# Reading a minibinder's interface with an SRPBCC family protein

The surface this binder covers is made mostly of β-strands, with loops at its edges and a mix of hydrophobic, polar and charged side chains. It belongs to an SRPBCC family protein from Acidobacteriota.

Target sequence: MLPRTDYSVVVPVSAEVAFRAFSDLERLLHRELYEEASWIEGNPWEVGSRIRYIVRKPVKATISAVVTAYDPPRYIALLNHGLGITAEQQVTFAGSLSGDTRVRMVMEFVGKSPELPEEVVQQAVTLYTHDALDSMATLCKKWKGASSSSLG

The starting design, a helical minibinder of 64 residues: MSKEKKELKKQFRKLKKEFVKFYEENSDKGFDSEEWKENRDILKQLAEMRRRYLAYNEDFLDEE

In silico complex, binder last:
Amino acid sequence: MLPRTDYSVVVPVSAEVAFRAFSDLERLLHRELYEEASWIEGNPWEVGSRIRYIVRKPVKATISAVVTAYDPPRYIALLNHGLGITAEQQVTFAGSLSGDTRVRMVMEFVGKSPELPEEVVQQAVTLYTHDALDSMATLCKKWKGASSSSLG
Amino acid sequence: MSKEKKELKKQFRKLKKEFVKFYEENSDKGFDSEEWKENRDILKQLAEMRRRYLAYNEDFLDEE
């Protein structure tokens, strides 16, 4: 069975706000994990547009990503390749009547078996999935707090 | 059980597998390369199939 991570958070904002937080790569991506993230081809977020990531863990490597779906405010998909690994990343945003949104990210290895030990791959996929959603959740909470933080 | 939904899912999986293989071999090439010119239509087809699948109001992640 190929490695897979499936992680969800609930954030106290609408799907539109959560989607915007996730898609703002400059604010989302932590420098501890990402040395670089750049749009290298196509218009950002168009299907077929391409991102180059330079990641720091588990080793420094270049990851090439292509946007395979972009359906605001509910869905993003990317196909990532690097370190002999091909992984599909899918993110769904499900808003509720209460004004909260459940955001789910699945990172799943597809194509050929990875060259790295399965345990190392699983740990890396978990790290990046959790970091991205936790970062987004932090941004959402700050944005909600800031929008209501008049000192009166 | 919808025949149309089952056929769409089968076609999507087949085409996605083809694109994944292409991407593993060609992720370092640009859109102007001959390889990308021949294969970028697959990506558009996949995006359209996802959009049609969403019209069934179902969670993509459980159907992958």

All structures and effects on binding described here come from computation, not experiment. Each trial modifies the current lead, the best design so far, and is compared with it. Residues belong to the binder unless identified as the target's.

## Trial 1

What does Trp36Glu do in helix 2?

Prediction: It greatly destabilizes the complex. The tryptophan lies against target Arg50, whereas the glutamate variant has no reliable placement. An opposite charge seems a poor substitute for a broad ring beside this arginine.

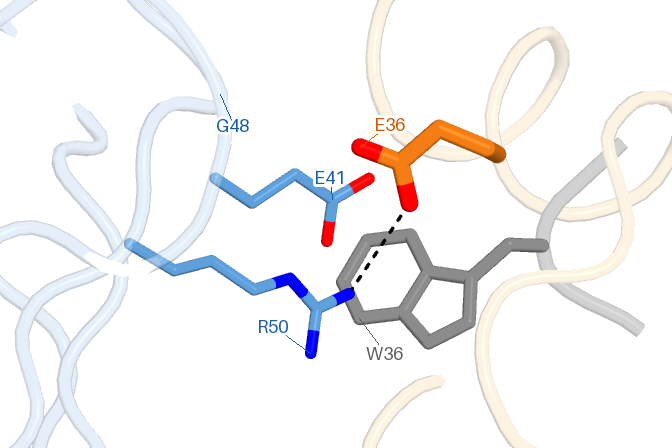
Trp36Glu near target Glu41, Gly48 and Arg50, with the old side chain gray, the new one orange and target residues blue. Only one of the repeated predictions is pictured each time, with dashes for its possible hydrogen bonds; a bond that most other predictions lack is treated as absent in the text.

## Trial 2

Does Glu64Gly, at the C-terminus, matter?

Prediction: Computed affinity is essentially unchanged, and the current lead stays. Neither residue touches the target steadily. Some contacts elsewhere disappear at no evident net cost, including Asp59's salt bridge to target Arg104.

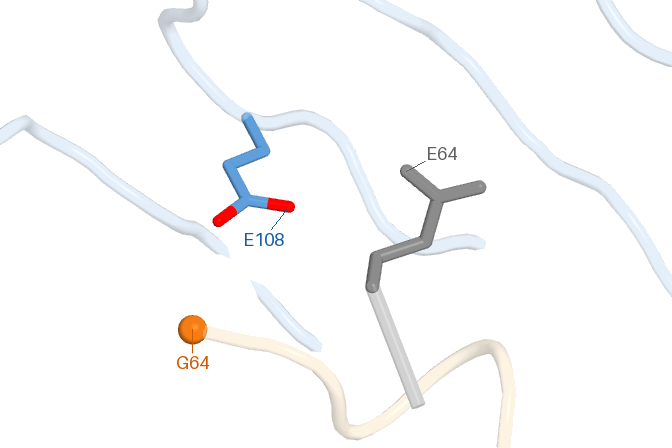
Glu64Gly near target Glu108, with the old binder superimposed on the new pose.

## Trial 3

What follows when Phe19Tyr adds a hydroxyl in helix 1?

Prediction: Modelled affinity decreases sharply. Phenylalanine rests on target Leu79, and with tyrosine the binder's position becomes uncertain. This hydrophobic spot may offer the hydroxyl no hydrogen-bond partner.

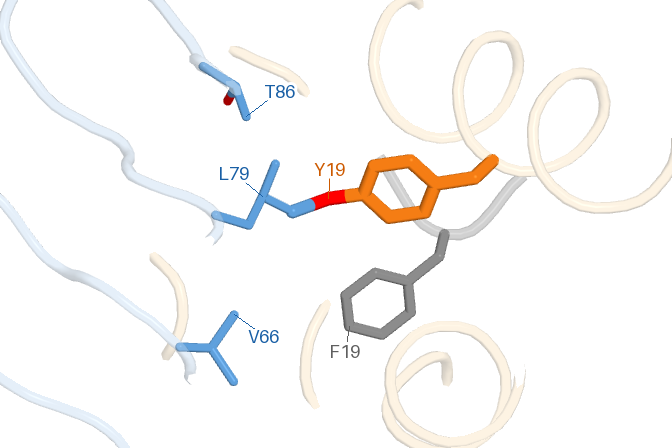
Phe19Tyr beside target Val66, Leu79 and Thr86.

## Trial 4

How does the neighboring Val20Thr fare?

Prediction: It destabilizes the complex. Valine touches target Leu79 and Val110, while threonine yields no dependable arrangement. The two are similar in shape, so added polarity is the likely cause.

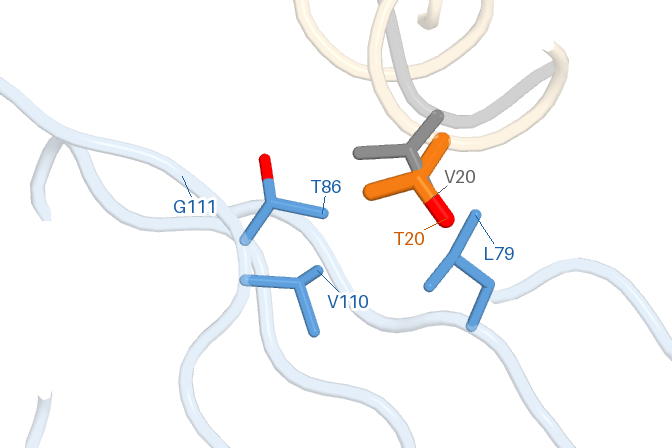
Val20Thr with target Leu79 and Val110.

## Trial 5

What happens when Glu24Lys reverses a charge in helix 1?

Prediction: Expected affinity decreases steeply. Glutamate lies against target His81 and hydrogen-bonds to the target's Thr86 and Lys112 backbone. Lysine's side chain cannot accept hydrogen bonds, which may help explain why this variant cannot be placed confidently.

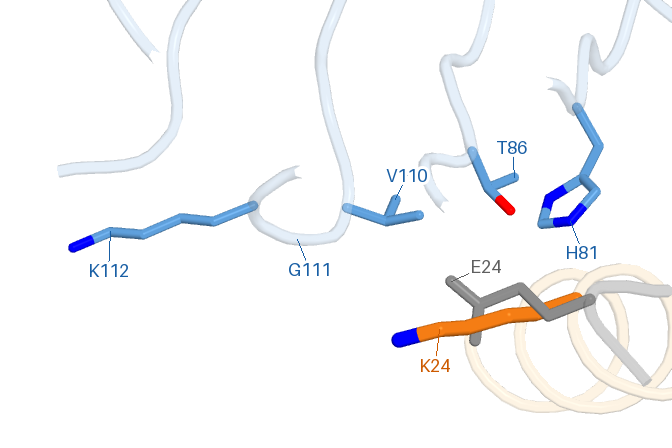
Glu24Lys among target His81, Thr86 and Lys112.

## Trial 6

How does Phe31Pro affect the loop after helix 1?

Prediction: Stability stays about the same, and proline is not kept. It still touches target Glu41, but loses the backbone hydrogen bond to it and the contact with target Gly48. New contacts elsewhere, such as Trp36 against target Val66, may compensate.

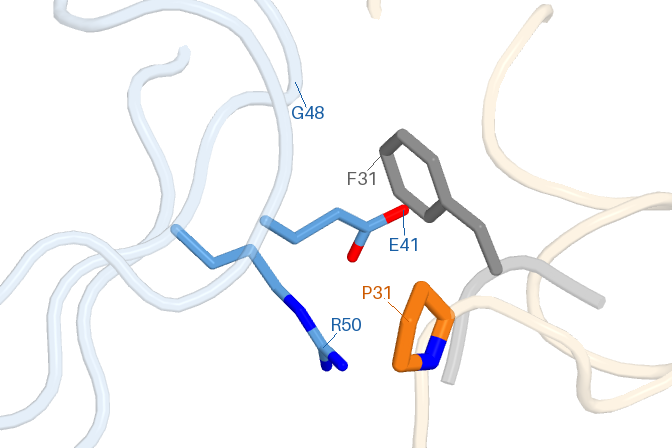
Phe31Pro near target Glu41, Gly48 and Arg50.

## Trial 7

What about a polar residue there, Phe31Asn?

Prediction: Computed affinity increases, and this variant becomes the current lead. Asparagine preserves the backbone bond and packing with target Glu41, and adds hydrogen bonds to the target's Gly48 backbone and Arg50. An amide, able to donate and accept, appears to suit this polar patch better than a phenyl ring.

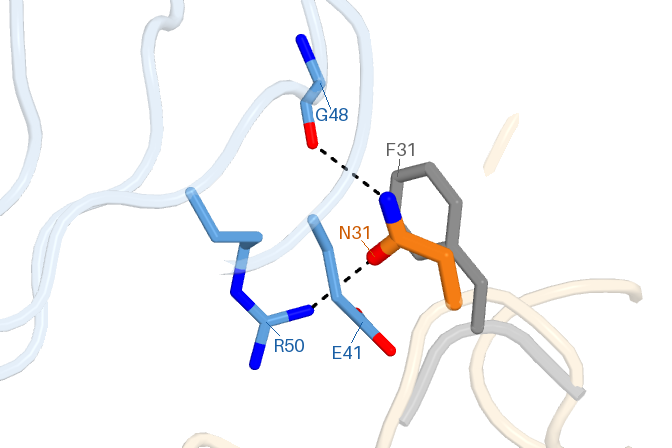
Phe31Asn near target Glu41, Gly48 and Arg50.

## Trial 8

What does Lys29Gln do in the same loop?

Prediction: The complex is destabilized. Both residues bond to target Arg50 through their backbone, but Asn31 loses its hydrogen bond to target Gly48. The cost may therefore be indirect, through the loop's shape.

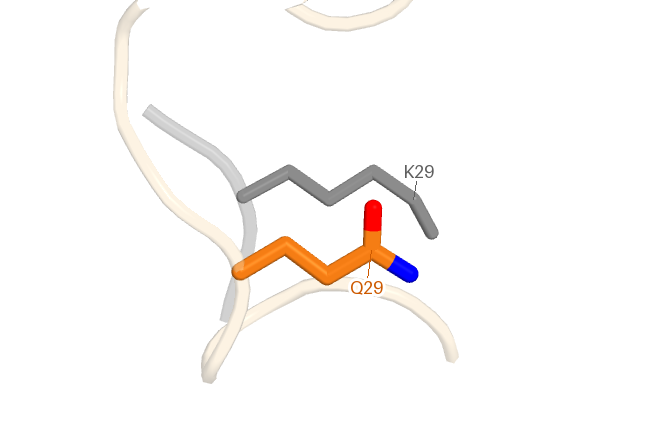
Lys29Gln, with no target residue near enough to draw.

## Trial 9

What comes of shortening a helix 1 side chain with Tyr23Val?

Prediction: Modelled affinity decreases. Tyrosine hydrogen-bonds to the target backbone at Ser64, Ala65 and Leu79, and nestles against target Val66, Leu79 and His81. Valine retains only the packing against target Leu79, presumably lacking both the reach and the hydroxyl for the rest.

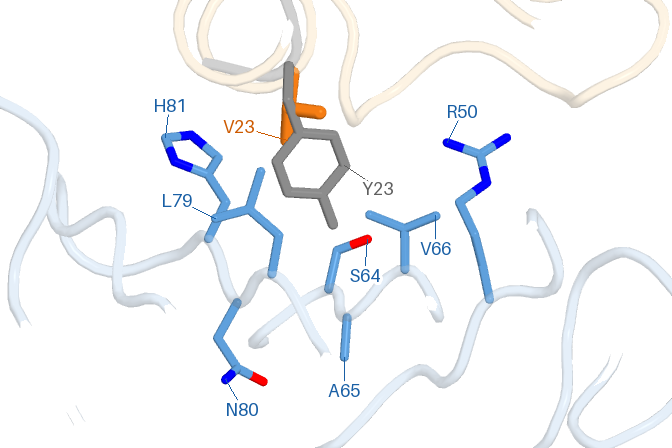
Tyr23Val with target Ser64, Ala65, Val66, Leu79 and His81.

## Trial 10

How does Arg50Tyr fare in the binder's helix 2?

Prediction: Expected affinity holds level, so arginine stays. It forms a salt bridge with target Glu88 and a hydrogen bond with target Tyr75. Tyrosine instead hydrogen-bonds to that glutamate and covers more of the target, including Thr68, Ala69 and Gln90, apparently an even trade.

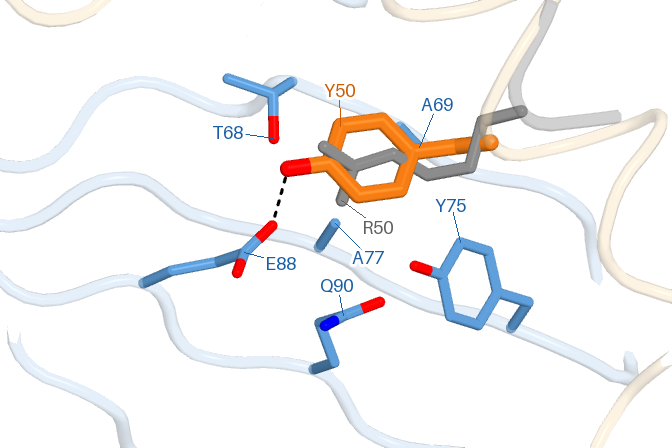
Binder Arg50Tyr with target Thr68, Tyr75, Glu88 and Gln90.

## Trial 11

What is the joint effect of Phe19Tyr/Asn26Asp/Lys29Gln/Arg51Leu?

Prediction: They strongly destabilize the complex. Beforehand, Asn26 grazes target Arg50 and Arg51 touches target Asp71; afterward, no trustworthy arrangement emerges. Phe19Tyr and Lys29Gln are each unfavorable alone and could account for the result, leaving the other two unjudged.

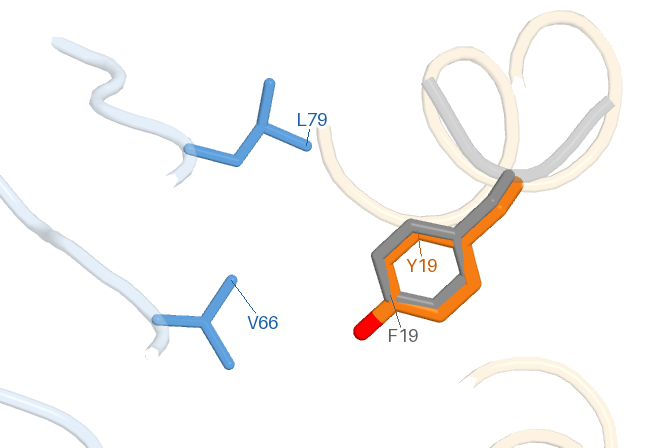
Phe19Tyr beside target Val66 and Leu79.

## Trial 12

Where does Glu24Lys/Trp36Tyr/Leu54Gly/Asp62Glu take the design?

Prediction: Computed affinity decreases. Lys24 touches target Thr86 without glutamate's hydrogen bonds, and Tyr36 only brushes target Arg50 and Val66. Position 54 loses its contact with target Tyr75, and position 62 its salt bridge to target Arg104. The contacts do not explain why the drop is milder than for Glu24Lys alone in the starting design.

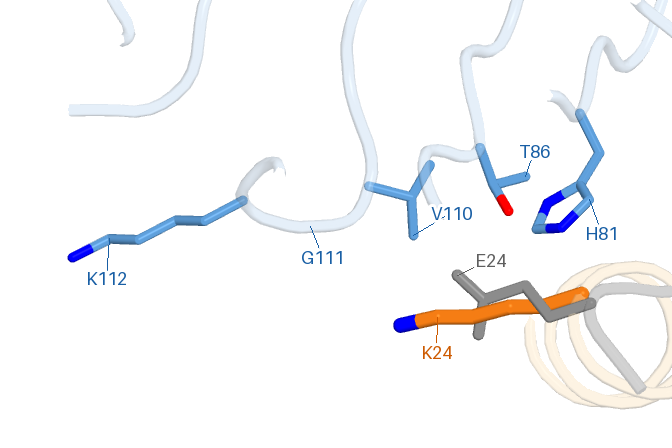
Glu24Lys near target His81, Thr86 and Lys112.

## Trial 13

What results from Arg51Lys/Ala55Asn/Phe60Val/Glu63Ser?

Prediction: The set stabilizes the complex, and all four enter the current lead. Position 51 still touches target Asp71, position 55 has no steady partner, and position 60 still skims target Tyr75 and Gln90. Position 63 loses a faint contact with target Arg4. None of this explains the gain or singles out one replacement.

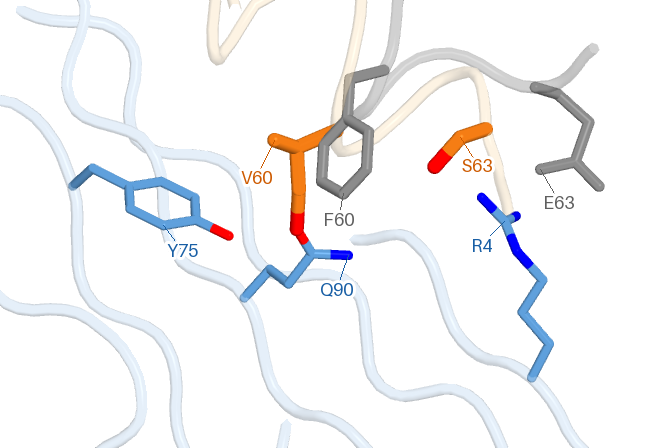
Phe60Val/Glu63Ser with target Arg4, Tyr75 and Gln90.

## Trial 14

Does trimming helix 2 with Ile42Val matter?

Prediction: Modelled affinity increases, and valine is carried forward. Neither side chain contacts the target steadily, but Ala47 now meets target Ala69, while Asn57 touches target Thr92 and hydrogen-bonds to target Arg104. The smaller residue may let the helices settle differently.

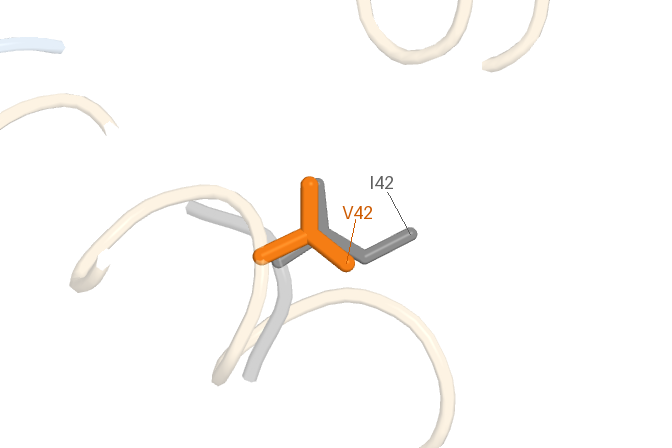
Ile42Val, with no target residue within drawing distance.

## Trial 15

What does Glu24Ser do?

Prediction: Stability is about the same, and glutamate stays. Serine makes only glancing contact with target His81 and Thr86, giving up the hydrogen bonds to target Thr86 and Lys112. Those bonds thus seem dispensable, and lysine's earlier penalty probably involves its charge or bulk.

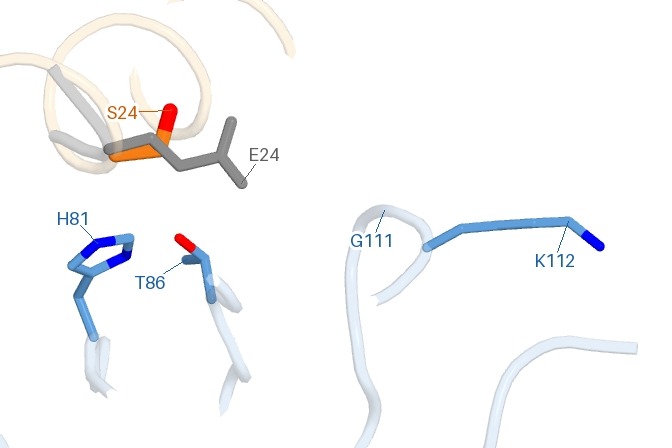
Glu24Ser with target His81, Thr86, Gly111 and Lys112.

## Trial 16

How does Tyr23Leu/Arg50Trp/Asn57Tyr/Leu61Met compare?

Prediction: Expected affinity decreases greatly, and the binder's placement becomes unreliable. Tyr23, binder Arg50 and Asn57 all supply hydrogen bonds in the current lead, and Leu61 sits against target Gln90, Thr92, Arg104 and Val106. Disturbing these together plausibly costs too much, though individual effects cannot be separated.

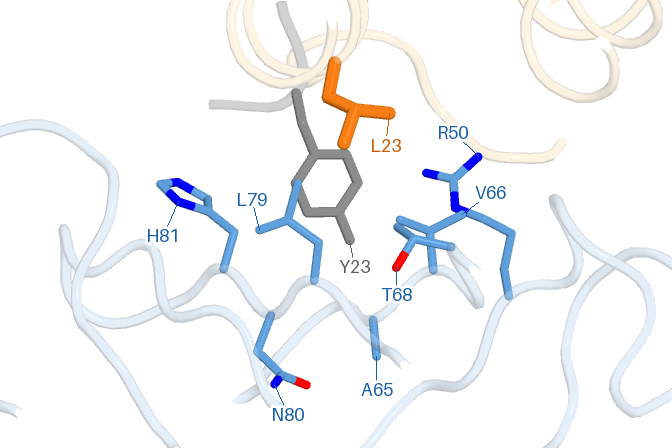
Tyr23Leu near target Val66, Leu79 and His81, with the variant overlaid on the earlier pose.

## Trial 17

What about a hydrophobic residue, Glu24Leu?

Prediction: It severely destabilizes the complex. Leucine keeps only the contact with target His81, and Tyr56 loses its hydrogen bond to target Asp71. Since serine is tolerated, the trouble may be nonpolar bulk covering polar target groups without bonding to them.

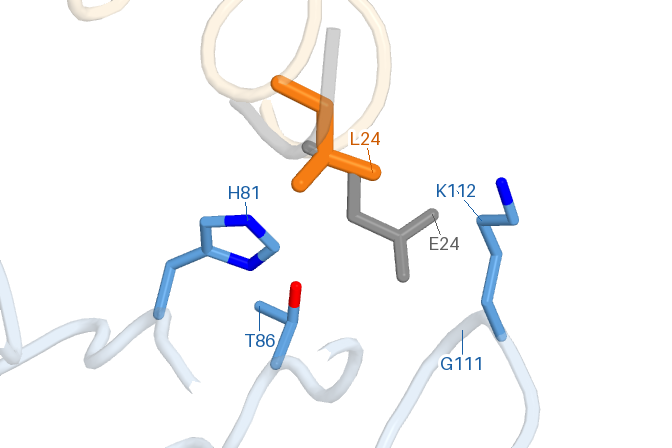
Glu24Leu with target His81, Thr86, Gly111 and Lys112.

## Trial 18

What follows from Ser27Asn/Trp36Val/Ala47Gln/Tyr56Glu?

Prediction: Computed affinity decreases sharply, leaving no credible bound arrangement. Two small residues grow: Ser27 beside target His81, and Ala47 beside target Ala69. Two rings vanish: Trp36 from target Arg50 and Val66, and Tyr56 from target Asp71, Arg74 and Tyr75. Crowding and lost packing could both contribute.

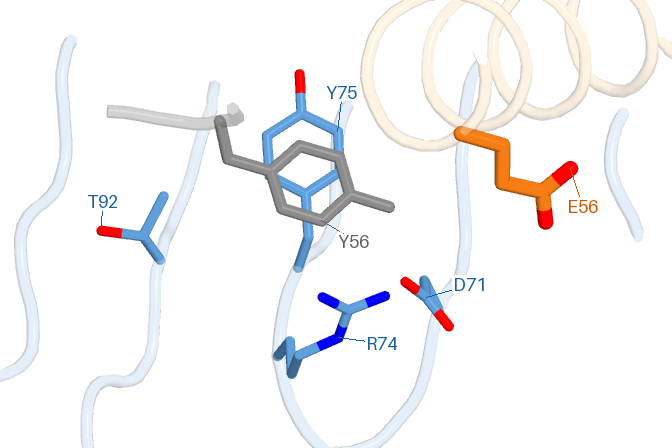
Tyr56Glu near target Asp71, Arg74 and Tyr75, with the variant overlaid on the earlier pose.

## What this target wants from a binder

The best design comes from trial 14 and carries Phe31Asn/Ile42Val/Arg51Lys/Ala55Asn/Phe60Val/Glu63Ser. Its predicted affinity is far above the starting design's, and its interface is modelled with confidence.

Final sequence: MSKEKKELKKQFRKLKKEFVKFYEENSDKGNDSEEWKENRDVLKQLAEMRKRYLNYNEDVLDSE

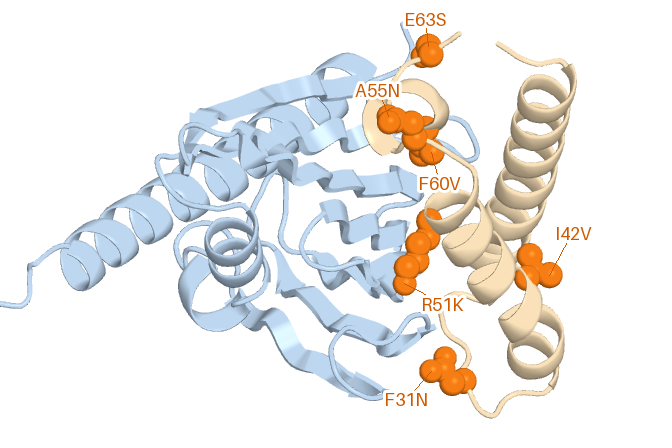
The whole final complex, with the target pale blue, the binder pale orange and side chains that differ from the start as orange spheres.

In helix 1, the predictions favor hydrophobic Phe19 and Val20 over target Leu79, with Tyr23 reaching the strand backbone. Position 24 accepts glutamate or the small, polar serine. Around target Arg50, they favor Lys29, a hydrogen-bonding asparagine at 31 and tryptophan's broad ring at 36.

Lys16 and binder Arg50 pair with target Glu88, although tyrosine serves about as well at 50. Tyr56, Asn57 and Leu61 extend the interface, but none is tested alone. Valine is preferred to isoleucine at 42, apparently through an indirect effect.

The predictions argue against added hydroxyls at 19 and 20, valine at 23, lysine or leucine at 24, glutamine at 29 and glutamate at 36.